Biochemist: A phenylalanine sits on a helix amid the small and polar residues of this site, on a DUF3551 domain-containing protein from Betaproteobacteria. The target reads: MNSSIKNRQAFLSCFYTFIRFFKRMGFVWFVWILSFNISFANSSNCYAIKNTDAKNFCLAISQQQASYCYSIRESDDKNMCLAQVKKQKSSCYSIKSSDQKNQCLALVP

Our starting nanobody, numbered sequentially along the chain, reads: QVQLQESGGGLVQPGGSLRLSCAASGTFSGIYFGGWYRQAPGKERELVASIYGFRIKEYAESVEGRFTISRDNVKNTLYLQMNSLKPEDTAMYYCRDWLSDSWGQGTQVTVSS

A model of the two together, with the target as the first chain:
């Protein structure tokens, strides 16, 4: 009677430990897989761009980071970058070229 | 992901003109950084023209002064205006969106008398 109870408790303990380990491993892999599927290929194409302002524009859009926009020297390009990354029409109205302003307003919701 | 569809190719005589279009499917994802490539039979695919943002355009030396790349953000479409076409411009022309790394299926341009 005592040996049967011990075997059941040992089996259940091992089974729960295995289940907890397996769930943790699966969850970690799932999170890592999802993270690897986000937007990394687009940034590599940006480094082929020769013009520095255009490169920063590309990096800002592909990585969704406004910090790259602030490195752009040309003000109309900078404001276009900020409007797109921040999704704010307010930056479009600071664009001096009317053609670029209209294109900015058409793209930003 | 962005899907690209080229159109506007065809048969044209030397000295003629064609306008290629590359329409991106989906919502207004924008082709901010894109280019046109071409591949003649037996040759490697080569970059013909690229556009970065709205103002920065680069061309292969063989087409500079004859080809013009442009875009329409409302239609989400990239264009290649090809003027003064020569037999050596005969190739399959592809568009590429650099950010999504997407290619179109191509449109044939044939320049012959």

Structural biologist: All the structures and binding effects here are computed, not measured. The starting nanobody has no reliable modelled pose.

Biochemist: Before I order tyrosine 32 to leucine and phenylalanine 33 to methionine in CDR1, with isoleucine 56 to leucine and glutamate 58 to aspartate in CDR2, do they hurt binding?

Structural biologist: No, they help greatly in the prediction, giving the best design so far. Leu32, Met33 and Leu56 surround the target's Phe57, plausibly shielding its ring from water. Our Asp58 hydrogen-bonds to the target backbone at Lys50 and Asn51. No swap earns the credit alone.

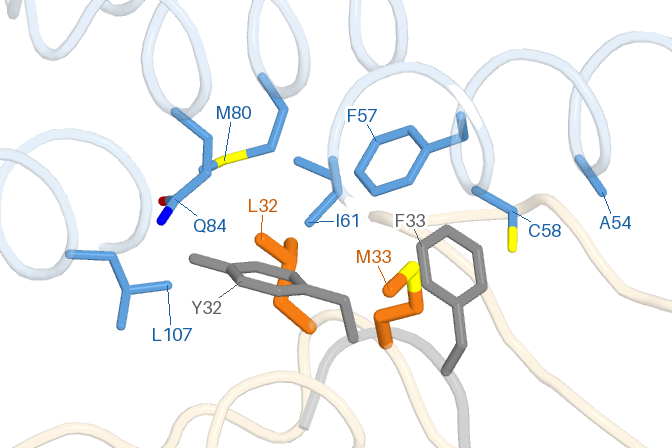
Phenylalanine 33 to methionine and tyrosine 32 to leucine near target Phe57 and Met80, with old side chains gray, new ones orange and target residues blue. The close-ups each come from a single predicted structure, whose polar contacts are dashed; the description keeps to bonds found in a majority of the models.

Biochemist: Would leucine 32 to methionine with leucine 56 to tyrosine hurt the grip?

Structural biologist: Yes, predicted binding weakens sharply. Both positions leave the target's Phe57, and Tyr56's new hydrogen bond to target Asp77 apparently cannot compensate. The leucines stay.

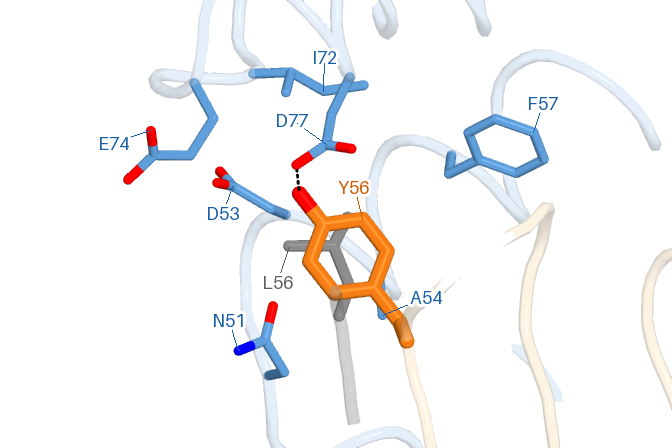
Leucine 56 to tyrosine near target Phe57 and Asp77.

Biochemist: Imagine the best design so far with phenylalanine 28 to threonine in CDR1 and tryptophan 98 to isoleucine in CDR3. How does affinity compare?

Structural biologist: It is predicted to be higher, so both carry forward. Phe28 only grazed target Leu107, Trp98 lay against target Cys58, and neither replacement makes lasting contact. Our Lys57 gains a backbone hydrogen bond to target Asn51, while Leu32 trades target Met80 for Ile61. Less bulk may let the loops settle.

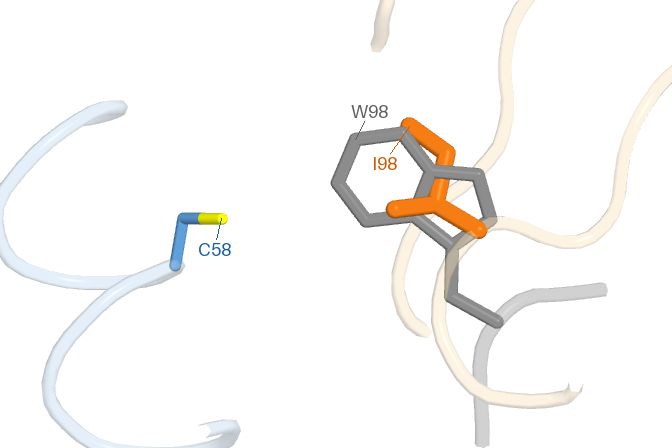
Tryptophan 98 to isoleucine near target Cys58.

Biochemist: Is it deleterious to combine phenylalanine 54 to tyrosine, arginine 55 to phenylalanine, tyrosine 59 to methionine and, in CDR3, arginine 96 to tyrosine?

Structural biologist: Yes, severely, in the model. Our Phe54 nestled among target Asp76, Asp77, Met80, Ile95 and Gln100; tyrosine keeps only Met80 of these. The pose shifts, losing Arg55's salt bridge to target Glu74 and Tyr59's backbone bond to target Lys50.

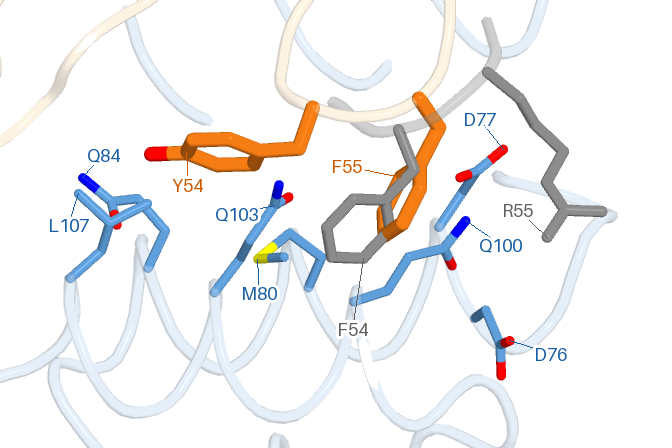
Phenylalanine 54 to tyrosine and arginine 55 to phenylalanine near target Asp77 and Met80.

Biochemist: Before I order threonine 28 to proline, tyrosine 52 to arginine, phenylalanine 54 to methionine and leucine 99 to threonine, does binding suffer?

Structural biologist: Yes, predicted binding suffers badly, with no dependable pose. Our Tyr52 in CDR2 covered target Ile49, Ala54, Phe57 and Cys58, a nonpolar patch that probably suits arginine poorly. Phe54's ring goes too, so the blame is uncertain.

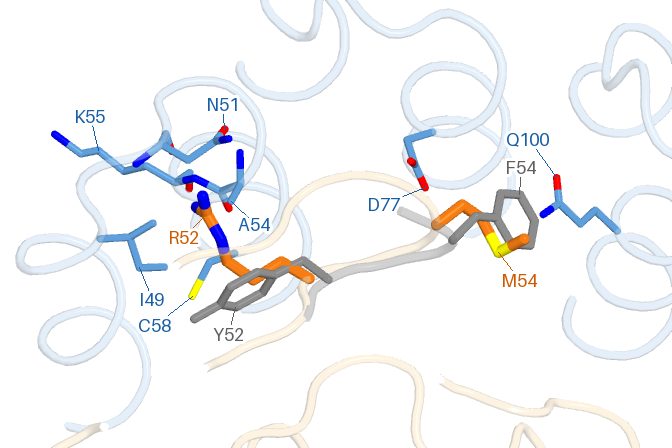
Phenylalanine 54 to methionine and tyrosine 52 to arginine, overlaid on the earlier pose near target Ile49 and Asp77.

Biochemist: Would phenylalanine 54 to tyrosine with aspartate 58 to tryptophan loosen the hold?

Structural biologist: Yes, greatly, by prediction, and no convincing pose emerges. The hydroxyl may fit poorly where Phe54 sat, and tryptophan lacks the carboxylate that can accept bonds from the target backbone.

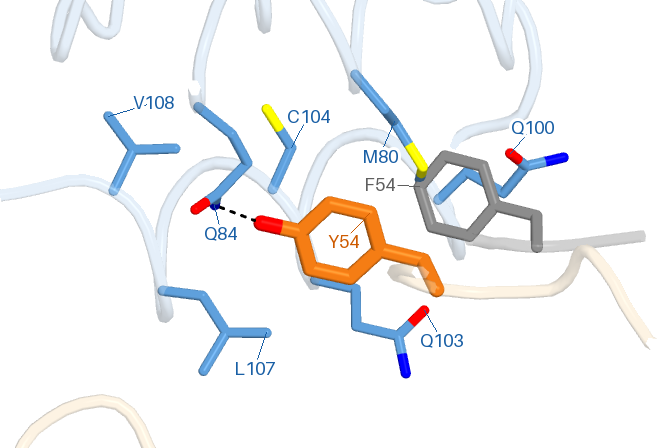
Phenylalanine 54 to tyrosine near target Met80 and Gln100.

Biochemist: Picture just leucine 56 to tyrosine and aspartate 58 to alanine. Where does affinity land?

Structural biologist: Far lower in the calculation, again without a reliable pose. Alanine's side chain cannot hydrogen-bond to the target's Lys50 loop, and tyrosine may be too large for Leu56's place beside target Phe57.

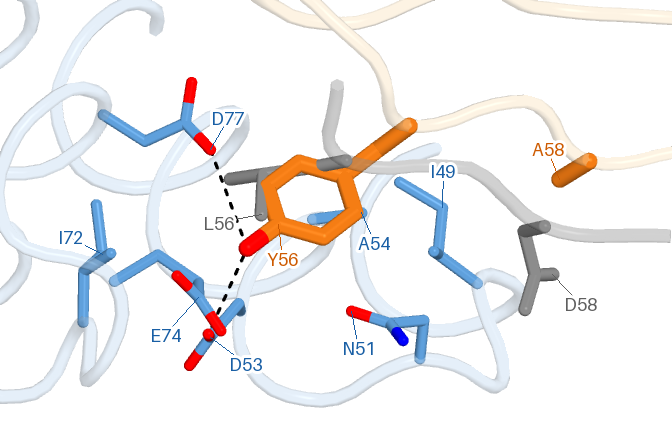
Leucine 56 to tyrosine and aspartate 58 to alanine near target Asn51 and Ala54.

Biochemist: Is methionine 33 to isoleucine with aspartate 58 to tryptophan deleterious?

Structural biologist: Yes, strongly so in the prediction. Trp58 finds no steady partner. Ile33 keeps target Phe57 and Ile61 but misses Cys58, perhaps lacking methionine's reach, and our Leu32 loses its contacts.

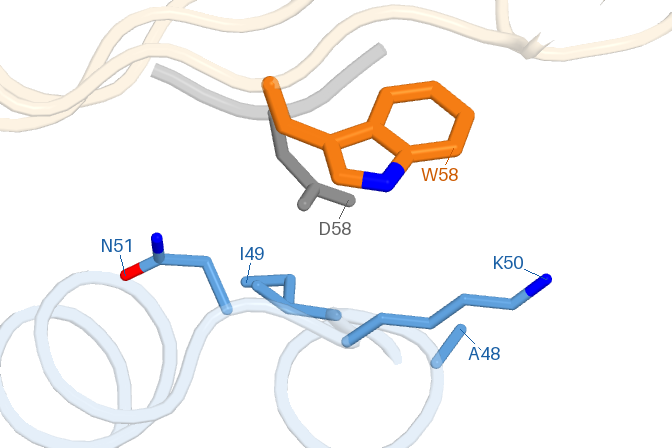
Aspartate 58 to tryptophan near target Lys50 and Asn51.

Biochemist: Before aspartate 58 to glutamate and isoleucine 98 to alanine go on the order sheet, do they hurt?

Structural biologist: Yes, modelled binding drops steeply. Glu58 still bonds to the target's Lys50 and Asn51, but our Lys57 and Tyr59 lose their backbone bonds there. The extra carbon may push the chains apart. Position 98 has no steady contact either way, though an indirect effect is possible.

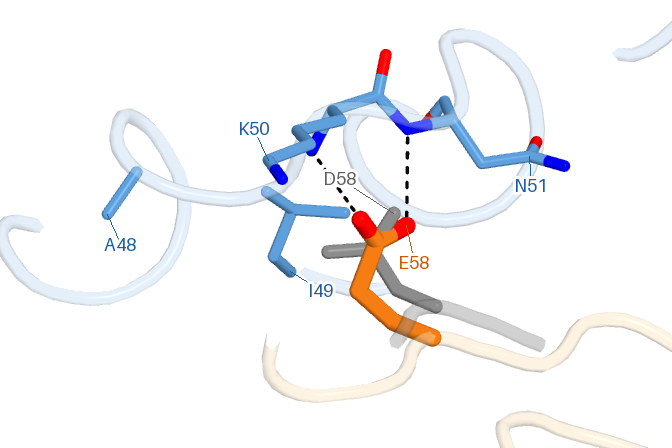
Aspartate 58 to glutamate near target Lys50 and Asn51.

Biochemist: Would tyrosine 52 to phenylalanine, glycine 53 to asparagine, leucine 56 to valine and arginine 96 to tryptophan weaken the grip?

Structural biologist: Yes, the model has it much weaker, in a shifted pose. Phe52 loses target Ile49 and Cys58, and the shorter Val56 touches only target Asn51. New contacts, including Asn53's hydrogen bond to target Asp77, evidently fall short.

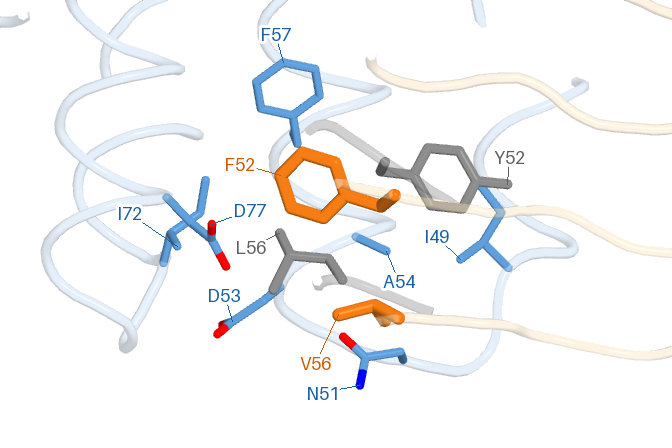
Tyrosine 52 to phenylalanine and leucine 56 to valine near target Ala54 and Phe57.

Biochemist: Imagine threonine 28 to tryptophan, leucine 32 to glutamine, glycine 53 to tryptophan and leucine 56 to lysine. How does affinity compare?

Structural biologist: Predicted affinity is far lower, with no trustworthy pose. Both leucines against the target's Phe57 become polar, and a large ring replaces the glycine beside it. Either could spoil the fit.

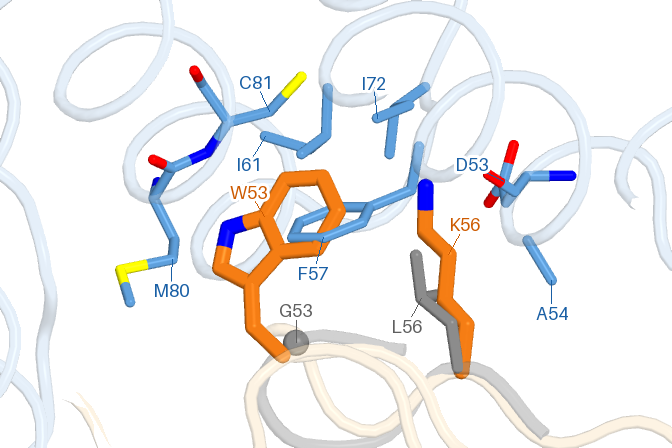
Leucine 56 to lysine and glycine 53 to tryptophan, overlaid on the earlier pose near target Phe57 and Met80.

Biochemist: Are tyrosine 52 to phenylalanine, glycine 53 to alanine, phenylalanine 54 to histidine and tyrosine 59 to phenylalanine deleterious together?

Structural biologist: Yes, heavily, as computed. Phe52 and Phe59 preserve their predecessors' contacts, and Ala53 adds packing. Suspicion falls on the more polar His54, which leaves target Asp76, Asp77, Met80 and Ile95 and bonds to Gln103.

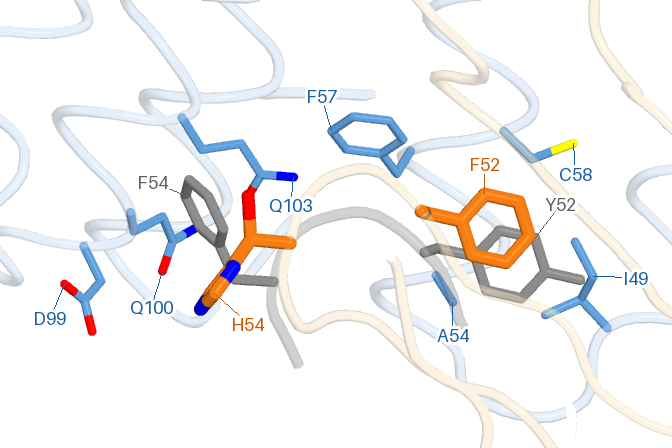
Phenylalanine 54 to histidine and tyrosine 52 to phenylalanine near target Phe57 and Gln103.

Biochemist: Before I order aspartate 58 to glutamine with arginine 96 to glutamine, does that hurt?

Structural biologist: Yes, predicted binding suffers. The longer, neutral Gln58 keeps the bond to target Lys50, but both it and our Lys57 lose target Asn51. Arg96 only brushed target Asn45, so position 58 seems the likelier cause.

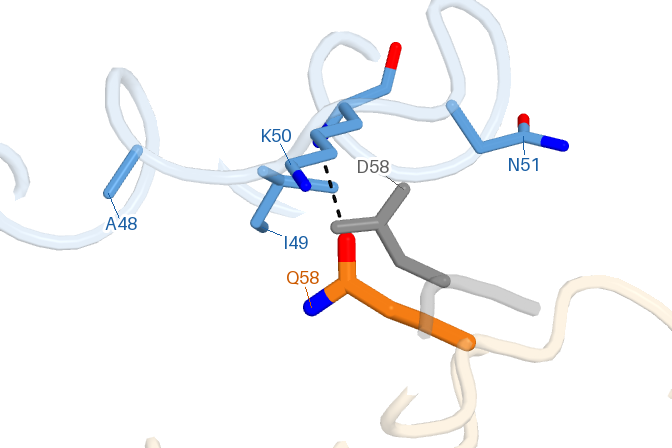
Aspartate 58 to glutamine near target Lys50 and Asn51.

Biochemist: Would isoleucine 31 to leucine in CDR1 with arginine 55 to serine in CDR2 hurt the grip?

Structural biologist: No, it improves in the prediction, and this becomes the best design so far. Ser55 gives up the salt bridge to target Glu74, but keeps the backbone bond to target Asp77 and adds another, as suits a short hydroxyl beside a carboxylate. Our Leu32 returns from target Ile61 to Met80. Position 31 makes no steady contact, so its share is unexplained.

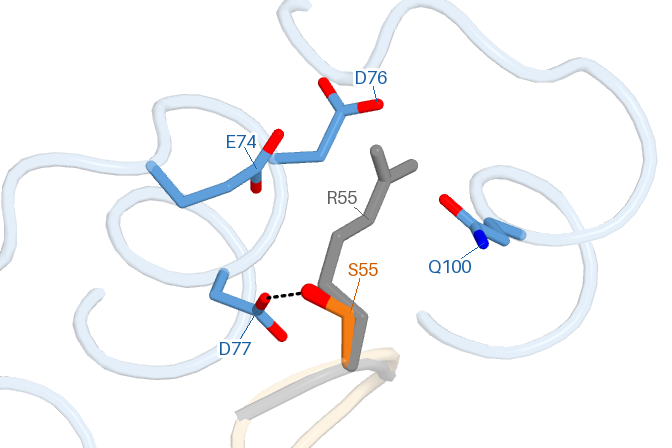
Arginine 55 to serine near target Glu74 and Asp77.

Biochemist: Suppose that design takes glycine 53 to valine and aspartate 58 to serine. What happens to affinity?

Structural biologist: It is expected to fall a long way. Val53 presses on target Phe57, Asp77 and Met80, perhaps displacing its neighbours, since our Phe54 loses packing on Asp77 and Leu56 on Phe57. Ser58 holds target Lys50 but not Asn51.

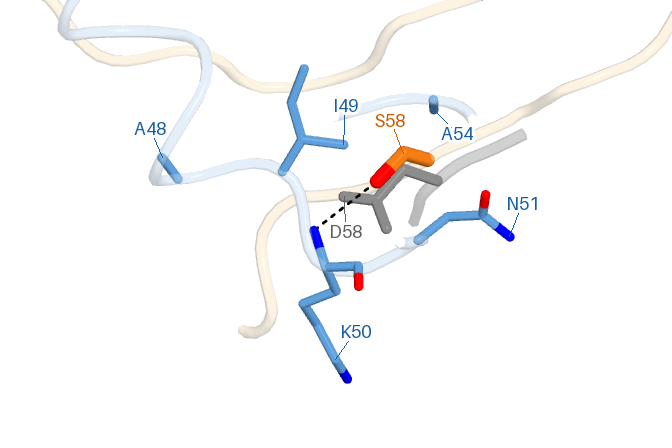
Aspartate 58 to serine near target Lys50 and Asn51.

Biochemist: Is combining glycine 30 to serine, methionine 33 to isoleucine, leucine 56 to isoleucine and leucine 99 to phenylalanine deleterious?

Structural biologist: Yes, the predicted loss is large. Ile33 misses target Cys58, Ile56 misses target Phe57, and our Lys57 and Asp58 each lose a bond to the Lys50 loop. Phe99 gains target Asn42 and Ser62, seemingly a poor trade.

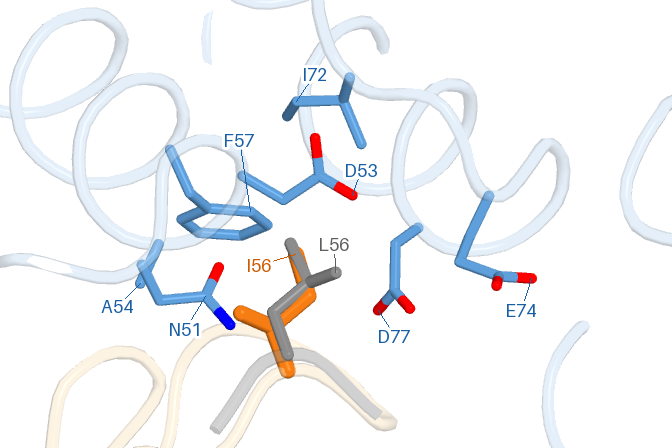
Leucine 56 to isoleucine near target Ala54 and Phe57.

Biochemist: Before I order glycine 30 to leucine with serine 55 to glycine, does binding suffer?

Structural biologist: Yes, it suffers in the model. Gly55 loses both hydrogen bonds to target Asp77, which supports a role for serine there. Leu30 finds no steady contact, though our Leu31 gains target Leu107.

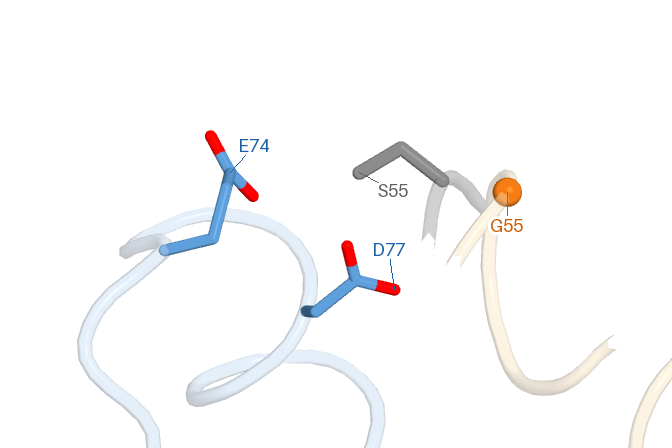
Serine 55 to glycine near target Glu74 and Asp77.

Biochemist: Would leucine 56 to isoleucine with aspartate 58 to tyrosine weaken the hold?

Structural biologist: Yes, drastically, by prediction. Here Ile56 keeps leucine's partners, which points toward Tyr58. It loses hold of the target's Lys50 loop, and the backbone bonds from our Lys57 and Tyr59 go too.

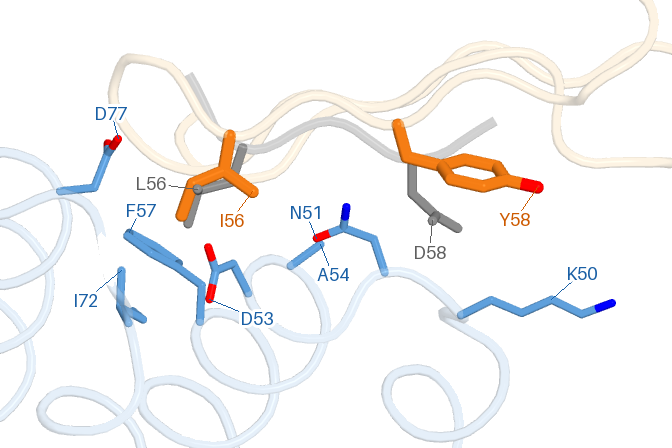
Leucine 56 to isoleucine and aspartate 58 to tyrosine near target Asn51 and Phe57.

Biochemist: Which design comes out best overall?

Structural biologist: The one carrying Thr28, Leu31, Leu32, Met33, Ser55, Leu56, Asp58 and Ile98. It has a confidently modelled interface and is predicted to bind far better than the start: QVQLQESGGGLVQPGGSLRLSCAASGTTSGLLMGGWYRQAPGKERELVASIYGFSLKDYAESVEGRFTISRDNVKNTLYLQMNSLKPEDTAMYYCRDILSDSWGQGTQVTVSS

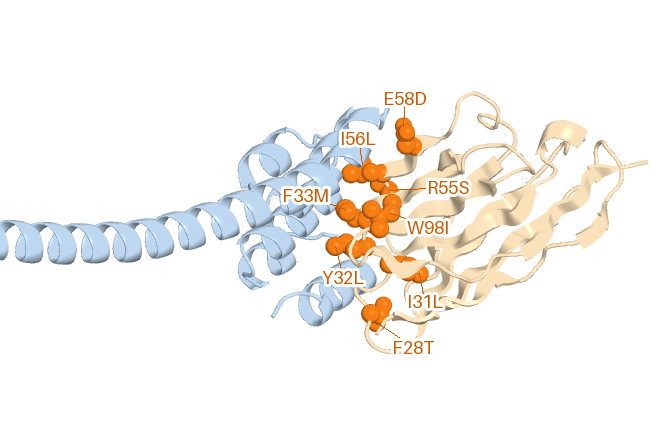
The whole final complex, with the target pale blue, the binder pale orange and side chains that differ from the start as orange spheres.

Biochemist: So what does this target want from a binder?

Structural biologist: The predictions favor a snug hydrophobic cover for its Phe57, made from our Leu32, Met33, Tyr52 and Leu56, with a small glycine at 53. They favor phenylalanine at our position 54, between target Met80 and Ile95, and serine at 55 to hydrogen-bond with target Asp77. At our position 58 they favor aspartate's short carboxylate, bonding to the backbone of target Lys50 and Asn51, flanked by backbone bonds from our Lys57 and Tyr59.

They argue against polar side chains in place of the leucines, bulk at 53, other rings at 54, and longer or neutral replacements at 58. Because the swaps always come in groups, each preference remains an inference.